Antibody substitutions against an Actinomycetes carrier domain

The target is a carrier domain-containing protein from Actinomycetes: MTAESTAPAITAESVRNELLGFLTERIKTTVAPDQDLFSSGLVSSMFAMQLVVHLEEAYDIAIVGSDLKLDSFRTVETMTSLVLRLKDDGGDA

The starting antibody Fv, whose residues alone are labelled HC (heavy chain) or LC (light chain) and are numbered sequentially along each chain, is: VH: QLQLQESGPGLVKPSETLTLTCTVSGGSISSGNYIWVWIRQPPGKGLEWIGHILPNGNTYYNPSLKSRVTVSVDTSKNQFSLKLNSVAATDTALYYCARIVYTFEARSIDIWGQGTLVTVSS VL: QSALTQPASVSGSPGQSITISCTGTSSDSRYLEDVSWYQQHPGKAPELMIYKVSNRPSGVSDRFSGSKSGNTASLTISGLQAEDEADYYCSSILISLAVVFGGGTKLTVL

Here is the predicted structure of the unmutated complex.
């Protein structure tokens, strides 16, 4: 509701692009947004838990309960949807 | 079967540095979803997390000890180590090395060393 | 000072059931997402008894069970035996890599 924000709006595109950049920097290869990060061998489950911490910090969200599972981080698109849902559900306070 | 064994001095003088080493046998320190942790237990007291190290070399420390602690790994020797600076009498404890299983499905300490008593005394 | 609180002691008679509680001190549900329980006999290293709230590792008696309700995890020991006399710790390892222990509970078997 407020009009004072100077940060980019949180959209599917902005979240996807942030995640693609984060992943490219750390795994040194470009991934498609719908690519399975685990079956491809590009991302370990331990690195995926690092993604949890990154997303919580970057978007001021809490990833808990049934969302805290490997499948939530399987693709950039799945993570994008998760972030958008949690921002919507949590209502920024 | 994987085993952990602590080694190091049993007696350290105040203000000096405590150095302990954990030797991993029966498995690789570099494998899988494991984190290598130091935990201590003052006599008659509870368990206190000190810090741990991931296979990629990243470390995480108990904030209350962070300024004095370093955990390191030597993959060629299959060992990880604890360095605690500027020790005081309150650092007297049983020191354990241990293994953490670290996955979304489970996070727990599944293997513990025997523990080694370290006394800080002049 | 710990994020997890346990009673200092509990006691029971052989054959009875007892429950040891582990309560989060904050409303942050992450501290109770993945609770593990450790048994420590005097002079021995701790041993994992329960992980992920309610799972038993291979070799742990089915007399030991774990559960969670609200902001409290519980370890229940049924058919209490003399060898169950020990200290018991709950613990949580957060995704953020913080490791938390409860203060420990001394179980006495009469």

All structures and binding effects here come from computed models of the complex, not from measurement.

Round 1 makes HC N56L/LC L94Y, at two positions with no steady target contact. Set against the starting design, the variant has superior predicted binding, and both substitutions are kept. The pose shifts: HC Leu56 lies against target Gln50, LC Tyr94 meets Val64, and HC Tyr60 gains a hydrogen bond to Glu57. Recruiting idle positions probably helps, though their contributions cannot be separated.

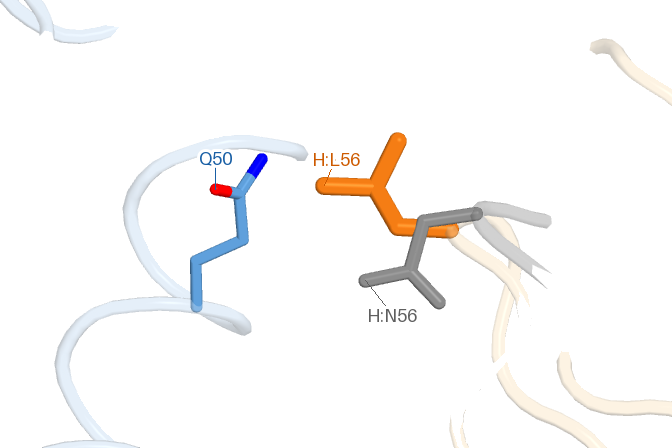
HC N56L beside target Gln50, with the old binder overlaid on the new pose, the old side chain gray, the new one orange and target residues blue. Each close-up shows one of several predicted models, with close polar atoms joined by dashes; the discussion ignores those that don't recur across predictions.

Round 2 tries HC I35M/L54F, in CDR-H1 and CDR-H2, where both old residues rest on target Met49. The predicted consequence is weakened binding. HC Met35 finds no steady contact, and HC Phe54 meets Val53 instead. Uncovering hydrophobic Met49 may be the cost in this pose.

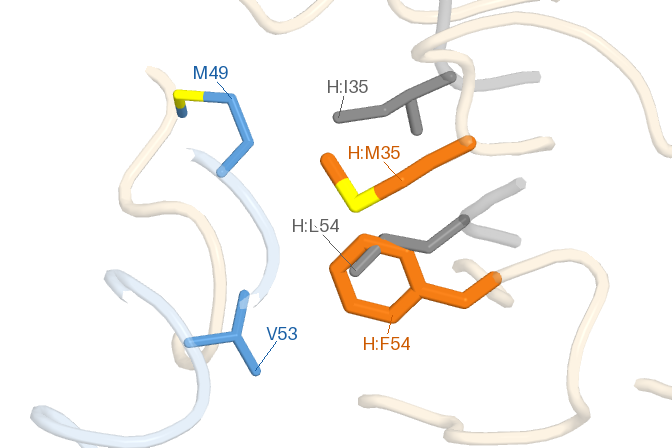
HC I35M/L54F with target Met49 and Val53.

Round 3 tests HC N58F/R107L. HC Asn58 grazes target Val53, while HC Arg107 lies against Leu68 and hydrogen-bonds to its backbone. The prediction: a worse binder. HC Phe58 still only grazes Val53, and HC Leu107 scarcely reaches Leu68. A leucine side chain cannot donate the hydrogen bond, which may contribute.

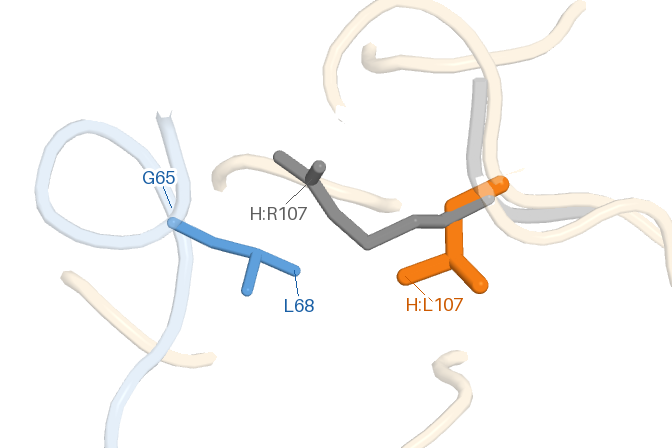
HC R107L with target Gly65 and Leu68.

Round 4 introduces LC D34F/I95N. LC Asp34 hydrogen-bonds to the backbone of target Gly65, and LC Ile95 touches Met49 and Val53. Checked in silico, this looks like an upgrade, and both substitutions carry forward. In a shifted pose, LC Phe34 covers Leu68, while LC Asn95 contacts Glu56 and Ala62 and hydrogen-bonds to the Ile61 backbone. HC Asn58 also gains a hydrogen bond to Glu57. The pair plausibly suits a target loop that offers both hydrophobic side chains and free backbone groups.

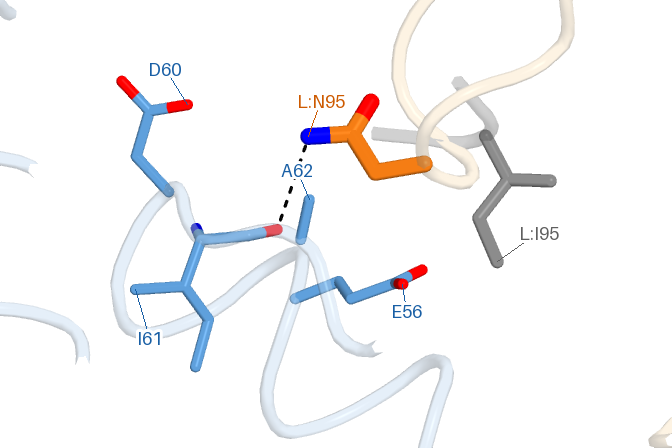
LC I95N with target Glu56, Ile61 and Ala62, the old binder overlaid on the new pose.

Round 5 makes LC Y94M/L97H in CDR-L3. LC Tyr94 sits against target Ala62 and Val64, and LC Leu97 against Glu57 and Asp60. The computed verdict is strongly detrimental. LC His97 hydrogen-bonds to Asp60 and the Glu56 backbone, but LC Met94 only brushes the target. The new bonds may not repay the lost aromatic packing.

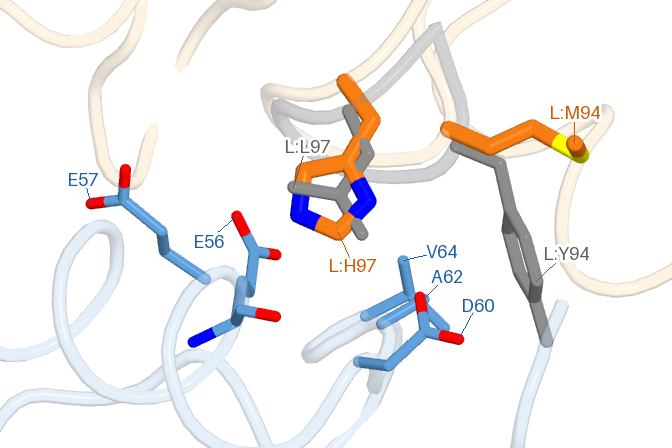
LC Y94M/L97H with target Glu56, Glu57, Asp60, Ala62 and Val64.

Round 6 tries HC L54S, replacing a leucine that now rests on target Glu57. With this substitution, the complex is expected to be more stable, making it the best design so far. HC Ser54 hydrogen-bonds to Glu57, and neighbouring HC Pro55 and HC Leu56 settle onto Val53. A small hydroxyl-bearing side chain likely suits the carboxylate better than a hydrocarbon does, and may let CDR-H2 fit the helix more closely.

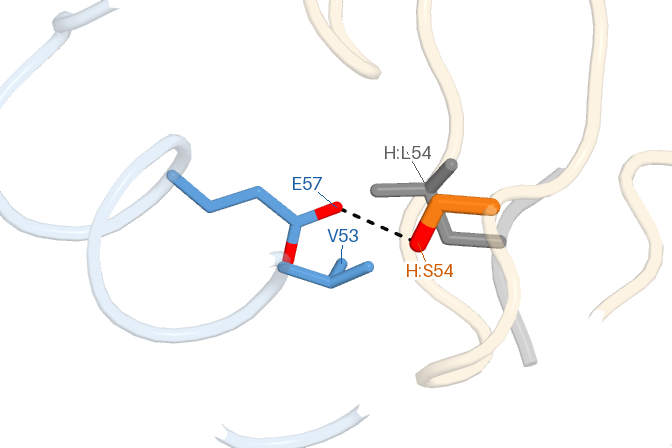
HC L54S with target Val53 and Glu57.

Round 7 tests HC S54E/LC E33S. HC Ser54 bonds to target Glu57, while LC Glu33 touches Val64 and hydrogen-bonds to the Gly65 backbone. Against the best design so far, predicted binding is far inferior. The model cannot place the variant reliably, so its contacts are unknown. Repulsion between HC Glu54 and target Glu57 is one possible cause, and removal of the LC backbone contact another.

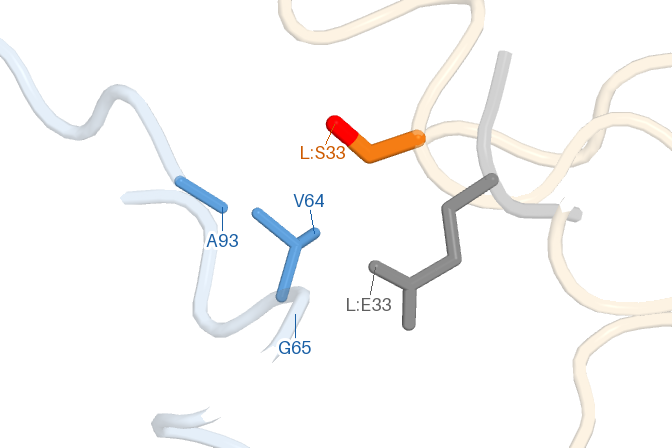
LC E33S with target Val64 and Gly65.

Round 8 makes HC F104R in CDR-H3, where the ring nestles among target Ala48, Met49, Leu68, Lys69, Leu70 and Phe73. The modelled consequence is greatly weakened binding. No trustworthy pose emerges. This largely hydrophobic pocket probably cannot compensate for burying a charge, and here the effect belongs to a single substitution.

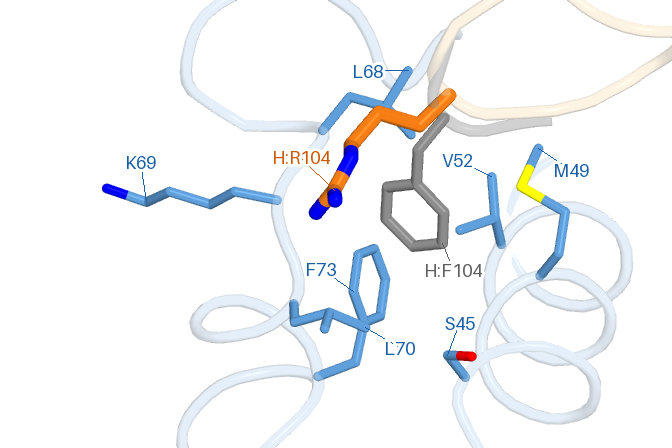
HC F104R overlaid on the earlier pose, with target Met49, Leu68, Leu70 and Phe73.

Round 9 tries LC S96N. The serine touches target Val53 and hydrogen-bonds to Glu56 through both backbone and side chain. The prediction: essentially no change in binding, so serine stays. LC Asn96 keeps these interactions and adds contact with Glu57, while HC Asn33 leaves Met49. Another small polar residue apparently does the same job.

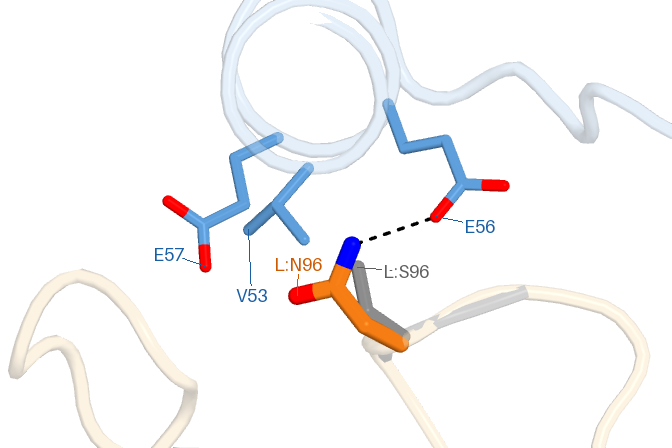
LC S96N with target Val53, Glu56 and Glu57.

Round 10 introduces LC Y94I/S96H, replacing the ring on target Ala62 and Val64 and the serine bonded to Glu56. In silico, this looks like a major downgrade. LC Ile94 makes only glancing contact. LC His96 hydrogen-bonds to Glu56 and Glu57, but its backbone bond is gone, as is the salt bridge from LC Arg30 to Asp67. Either substitution could unseat CDR-L3.

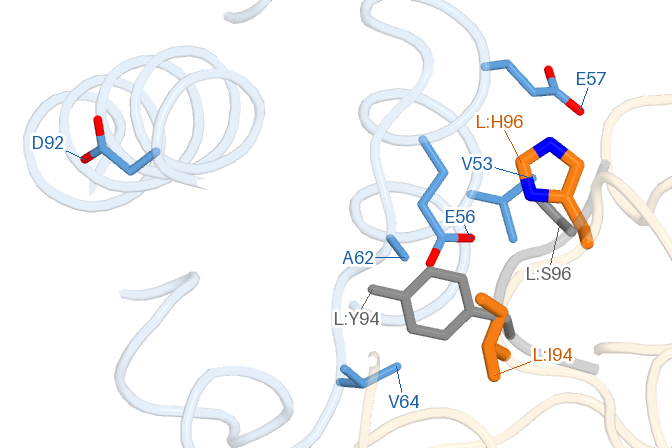
LC Y94I/S96H with target Val53, Glu56, Glu57, Ala62 and Val64.

Round 11 tests HC R107Y/LC Y31H. HC Arg107 now forms a salt bridge with target Glu56 and a hydrogen bond to the Ile63 backbone, while LC Tyr31 has no steady contact. The computed verdict is severely detrimental. HC Tyr107 rests on Leu68, LC His31 meets Val64, and LC Glu33 loses its bond to Gly65. The new packing seems a poor exchange for the charge pair and backbone bonds.

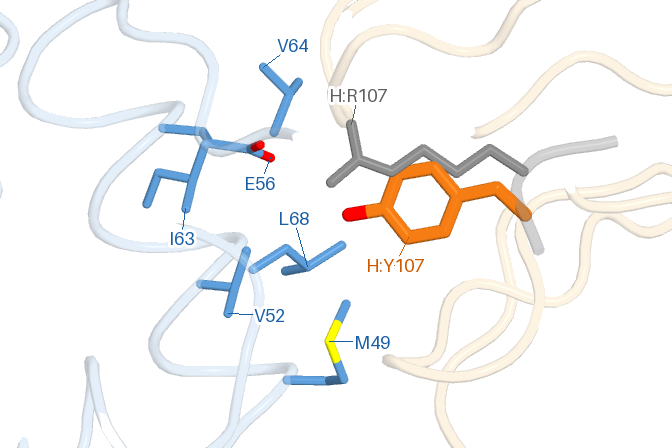
HC R107Y with target Glu56, Ile63 and Leu68.

Round 12 makes LC R30N/N95M. LC Arg30 touches target Val64, bonds to its backbone and pairs with Asp67, while LC Asn95 bonds to the Ile61 backbone. Should the binder acquire both, the complex is expected to be much less stable. Its pose is uncertain, but asparagine lacks arginine's reach and charge, and methionine lacks a side-chain amide, so the hold on this target loop probably suffers.

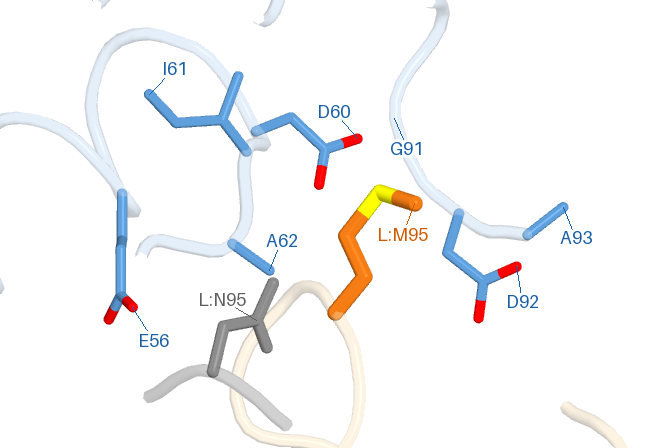
LC N95M overlaid on the earlier pose, with target Glu56, Ile61 and Ala62.

Round 13 tries HC R107T/LC Y94F, changing the arginine that holds target Glu56 and Ile63 and the tyrosine on Ala62 and Val64. Compared with the best design so far, modelled binding is far inferior. HC Thr107 makes no steady contact, and LC Phe94 retains only Ala62. The lost salt bridge is a likely cause, though the missing tyrosine hydroxyl may matter too.

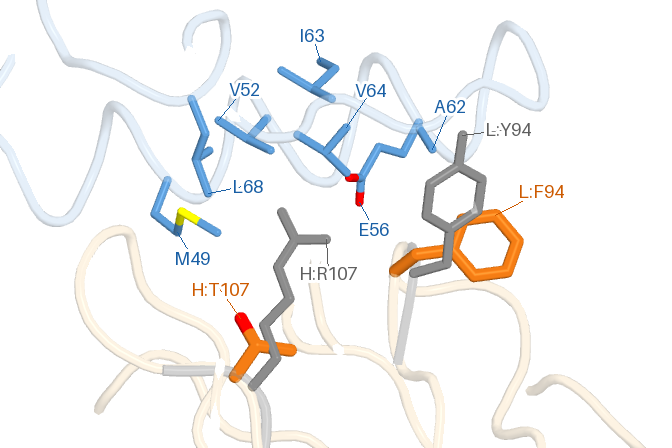
HC R107T/LC Y94F with target Glu56, Ala62, Ile63 and Val64.

Round 14 introduces HC R107K/LC S96G, at two positions that both bond to target Glu56. The predicted consequence is sharply weakened binding, and no dependable pose is found. Lysine keeps the charge but lacks arginine's flat array of hydrogen-bond donors, while glycine removes a hydroxyl and adds flexibility. Either difference could loosen the network around Glu56.

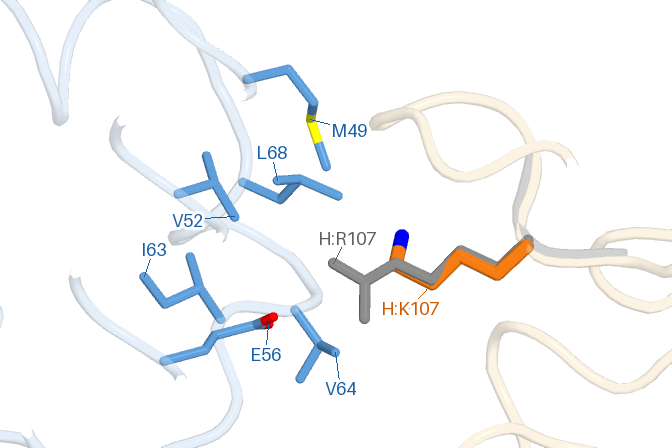
HC R107K overlaid on the earlier pose, with target Glu56 and Ile63.

Round 15 tests HC T103V, where threonine skims target Met49 and Leu68. The prediction: about the same binding, and threonine stays. HC Val103 only skims Met49. Swapping similarly shaped side chains at so marginal a contact presumably matters little.

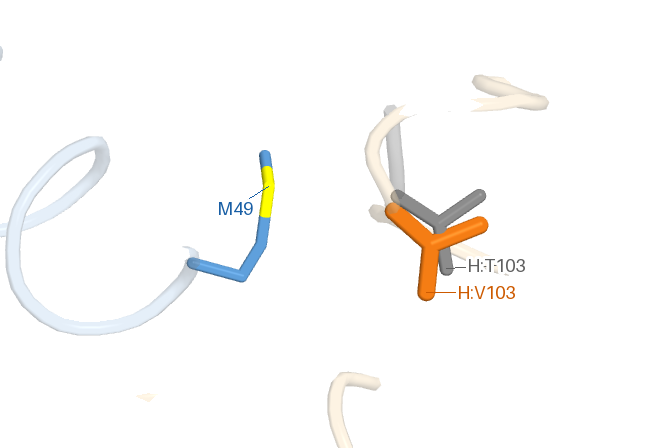
HC T103V with target Met49.

Round 16 makes HC F104Y/LC S96Y, altering the ring in the target's hydrophobic pocket and the serine at Val53 and Glu56. Checked computationally, it looks like a large downgrade. HC Tyr104 loses Ala48 and Phe73. LC Tyr96 bonds to the Glu56 backbone in place of serine's interactions, and LC Asn95 and LC Leu97 lose contact with Glu56. A hydroxyl in the pocket, crowding in CDR-L3, or both may be responsible.

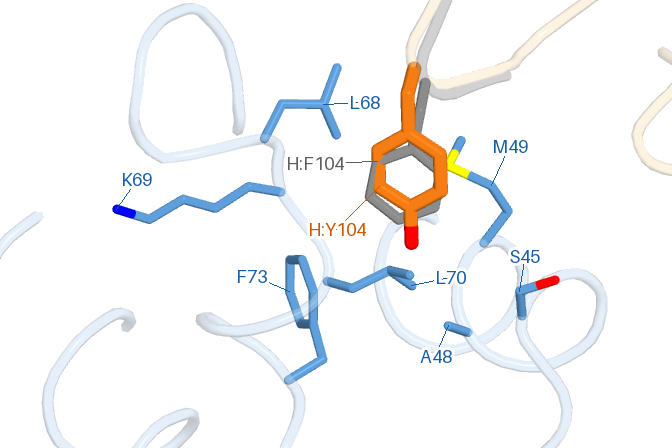
HC F104Y with target Ala48, Met49, Leu68, Leu70 and Phe73.

Round 17 tries HC L56Y/LC Y31N. HC Leu56 lies along target Gln50, Val53 and His54, while LC Tyr31 has no steady partner. The computed verdict is detrimental. HC Tyr56 loses His54, and HC Pro55 leaves Val53. LC Asn31 gains no steady contact, and adjacent LC Arg30 loses its salt bridge. A poorer fit on the helix or an indirect disturbance of CDR-L1 could explain this.

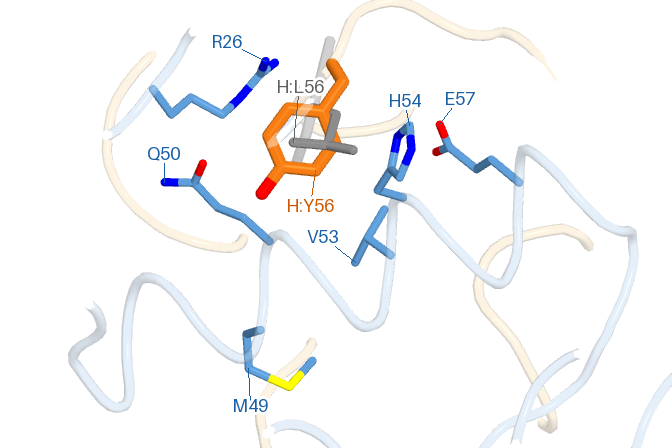
HC L56Y with target Gln50, Val53 and His54.

The best design overall comes from round 6 and carries HC L54S/N56L and LC D34F/L94Y/I95N. Its interface is confidently modelled, and it is predicted to bind far better than the start: VH: QLQLQESGPGLVKPSETLTLTCTVSGGSISSGNYIWVWIRQPPGKGLEWIGHISPLGNTYYNPSLKSRVTVSVDTSKNQFSLKLNSVAATDTALYYCARIVYTFEARSIDIWGQGTLVTVSS VL: QSALTQPASVSGSPGQSITISCTGTSSDSRYLEFVSWYQQHPGKAPELMIYKVSNRPSGVSDRFSGSKSGNTASLTISGLQAEDEADYYCSSIYNSLAVVFGGGTKLTVL

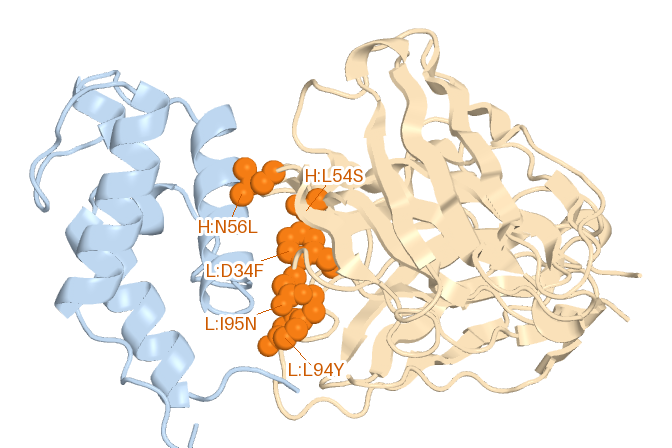
The whole final complex, with the target pale blue, the binder pale orange and side chains that differ from the start as orange spheres.

The predictions favor a binder that fills the target's hydrophobic pocket with phenylalanine at HC 104 and surrounds the acidic end of the adjoining helix with polar partners. Target Glu56 takes HC Arg107, HC Tyr102 and a small polar residue, serine or asparagine, at LC 96. Target Glu57 takes hydrogen bonds from HC Ser54, HC Asn58 and HC Tyr60, with HC Leu56 lying along the helix nearby. On the target loop from Ile61 to Leu68, the favored design combines aromatic packing by LC Phe34 and LC Tyr94 with bonds to the backbone from LC Arg30, LC Glu33 and LC Asn95.

The clearest thing to avoid is arginine in the pocket at HC 104. Less certainly, because the evidence comes from paired substitutions, the predictions also disfavor replacing HC Arg107 or LC Tyr94, placing an acidic or bulky residue at HC 54, and putting a ring or glycine at LC 96.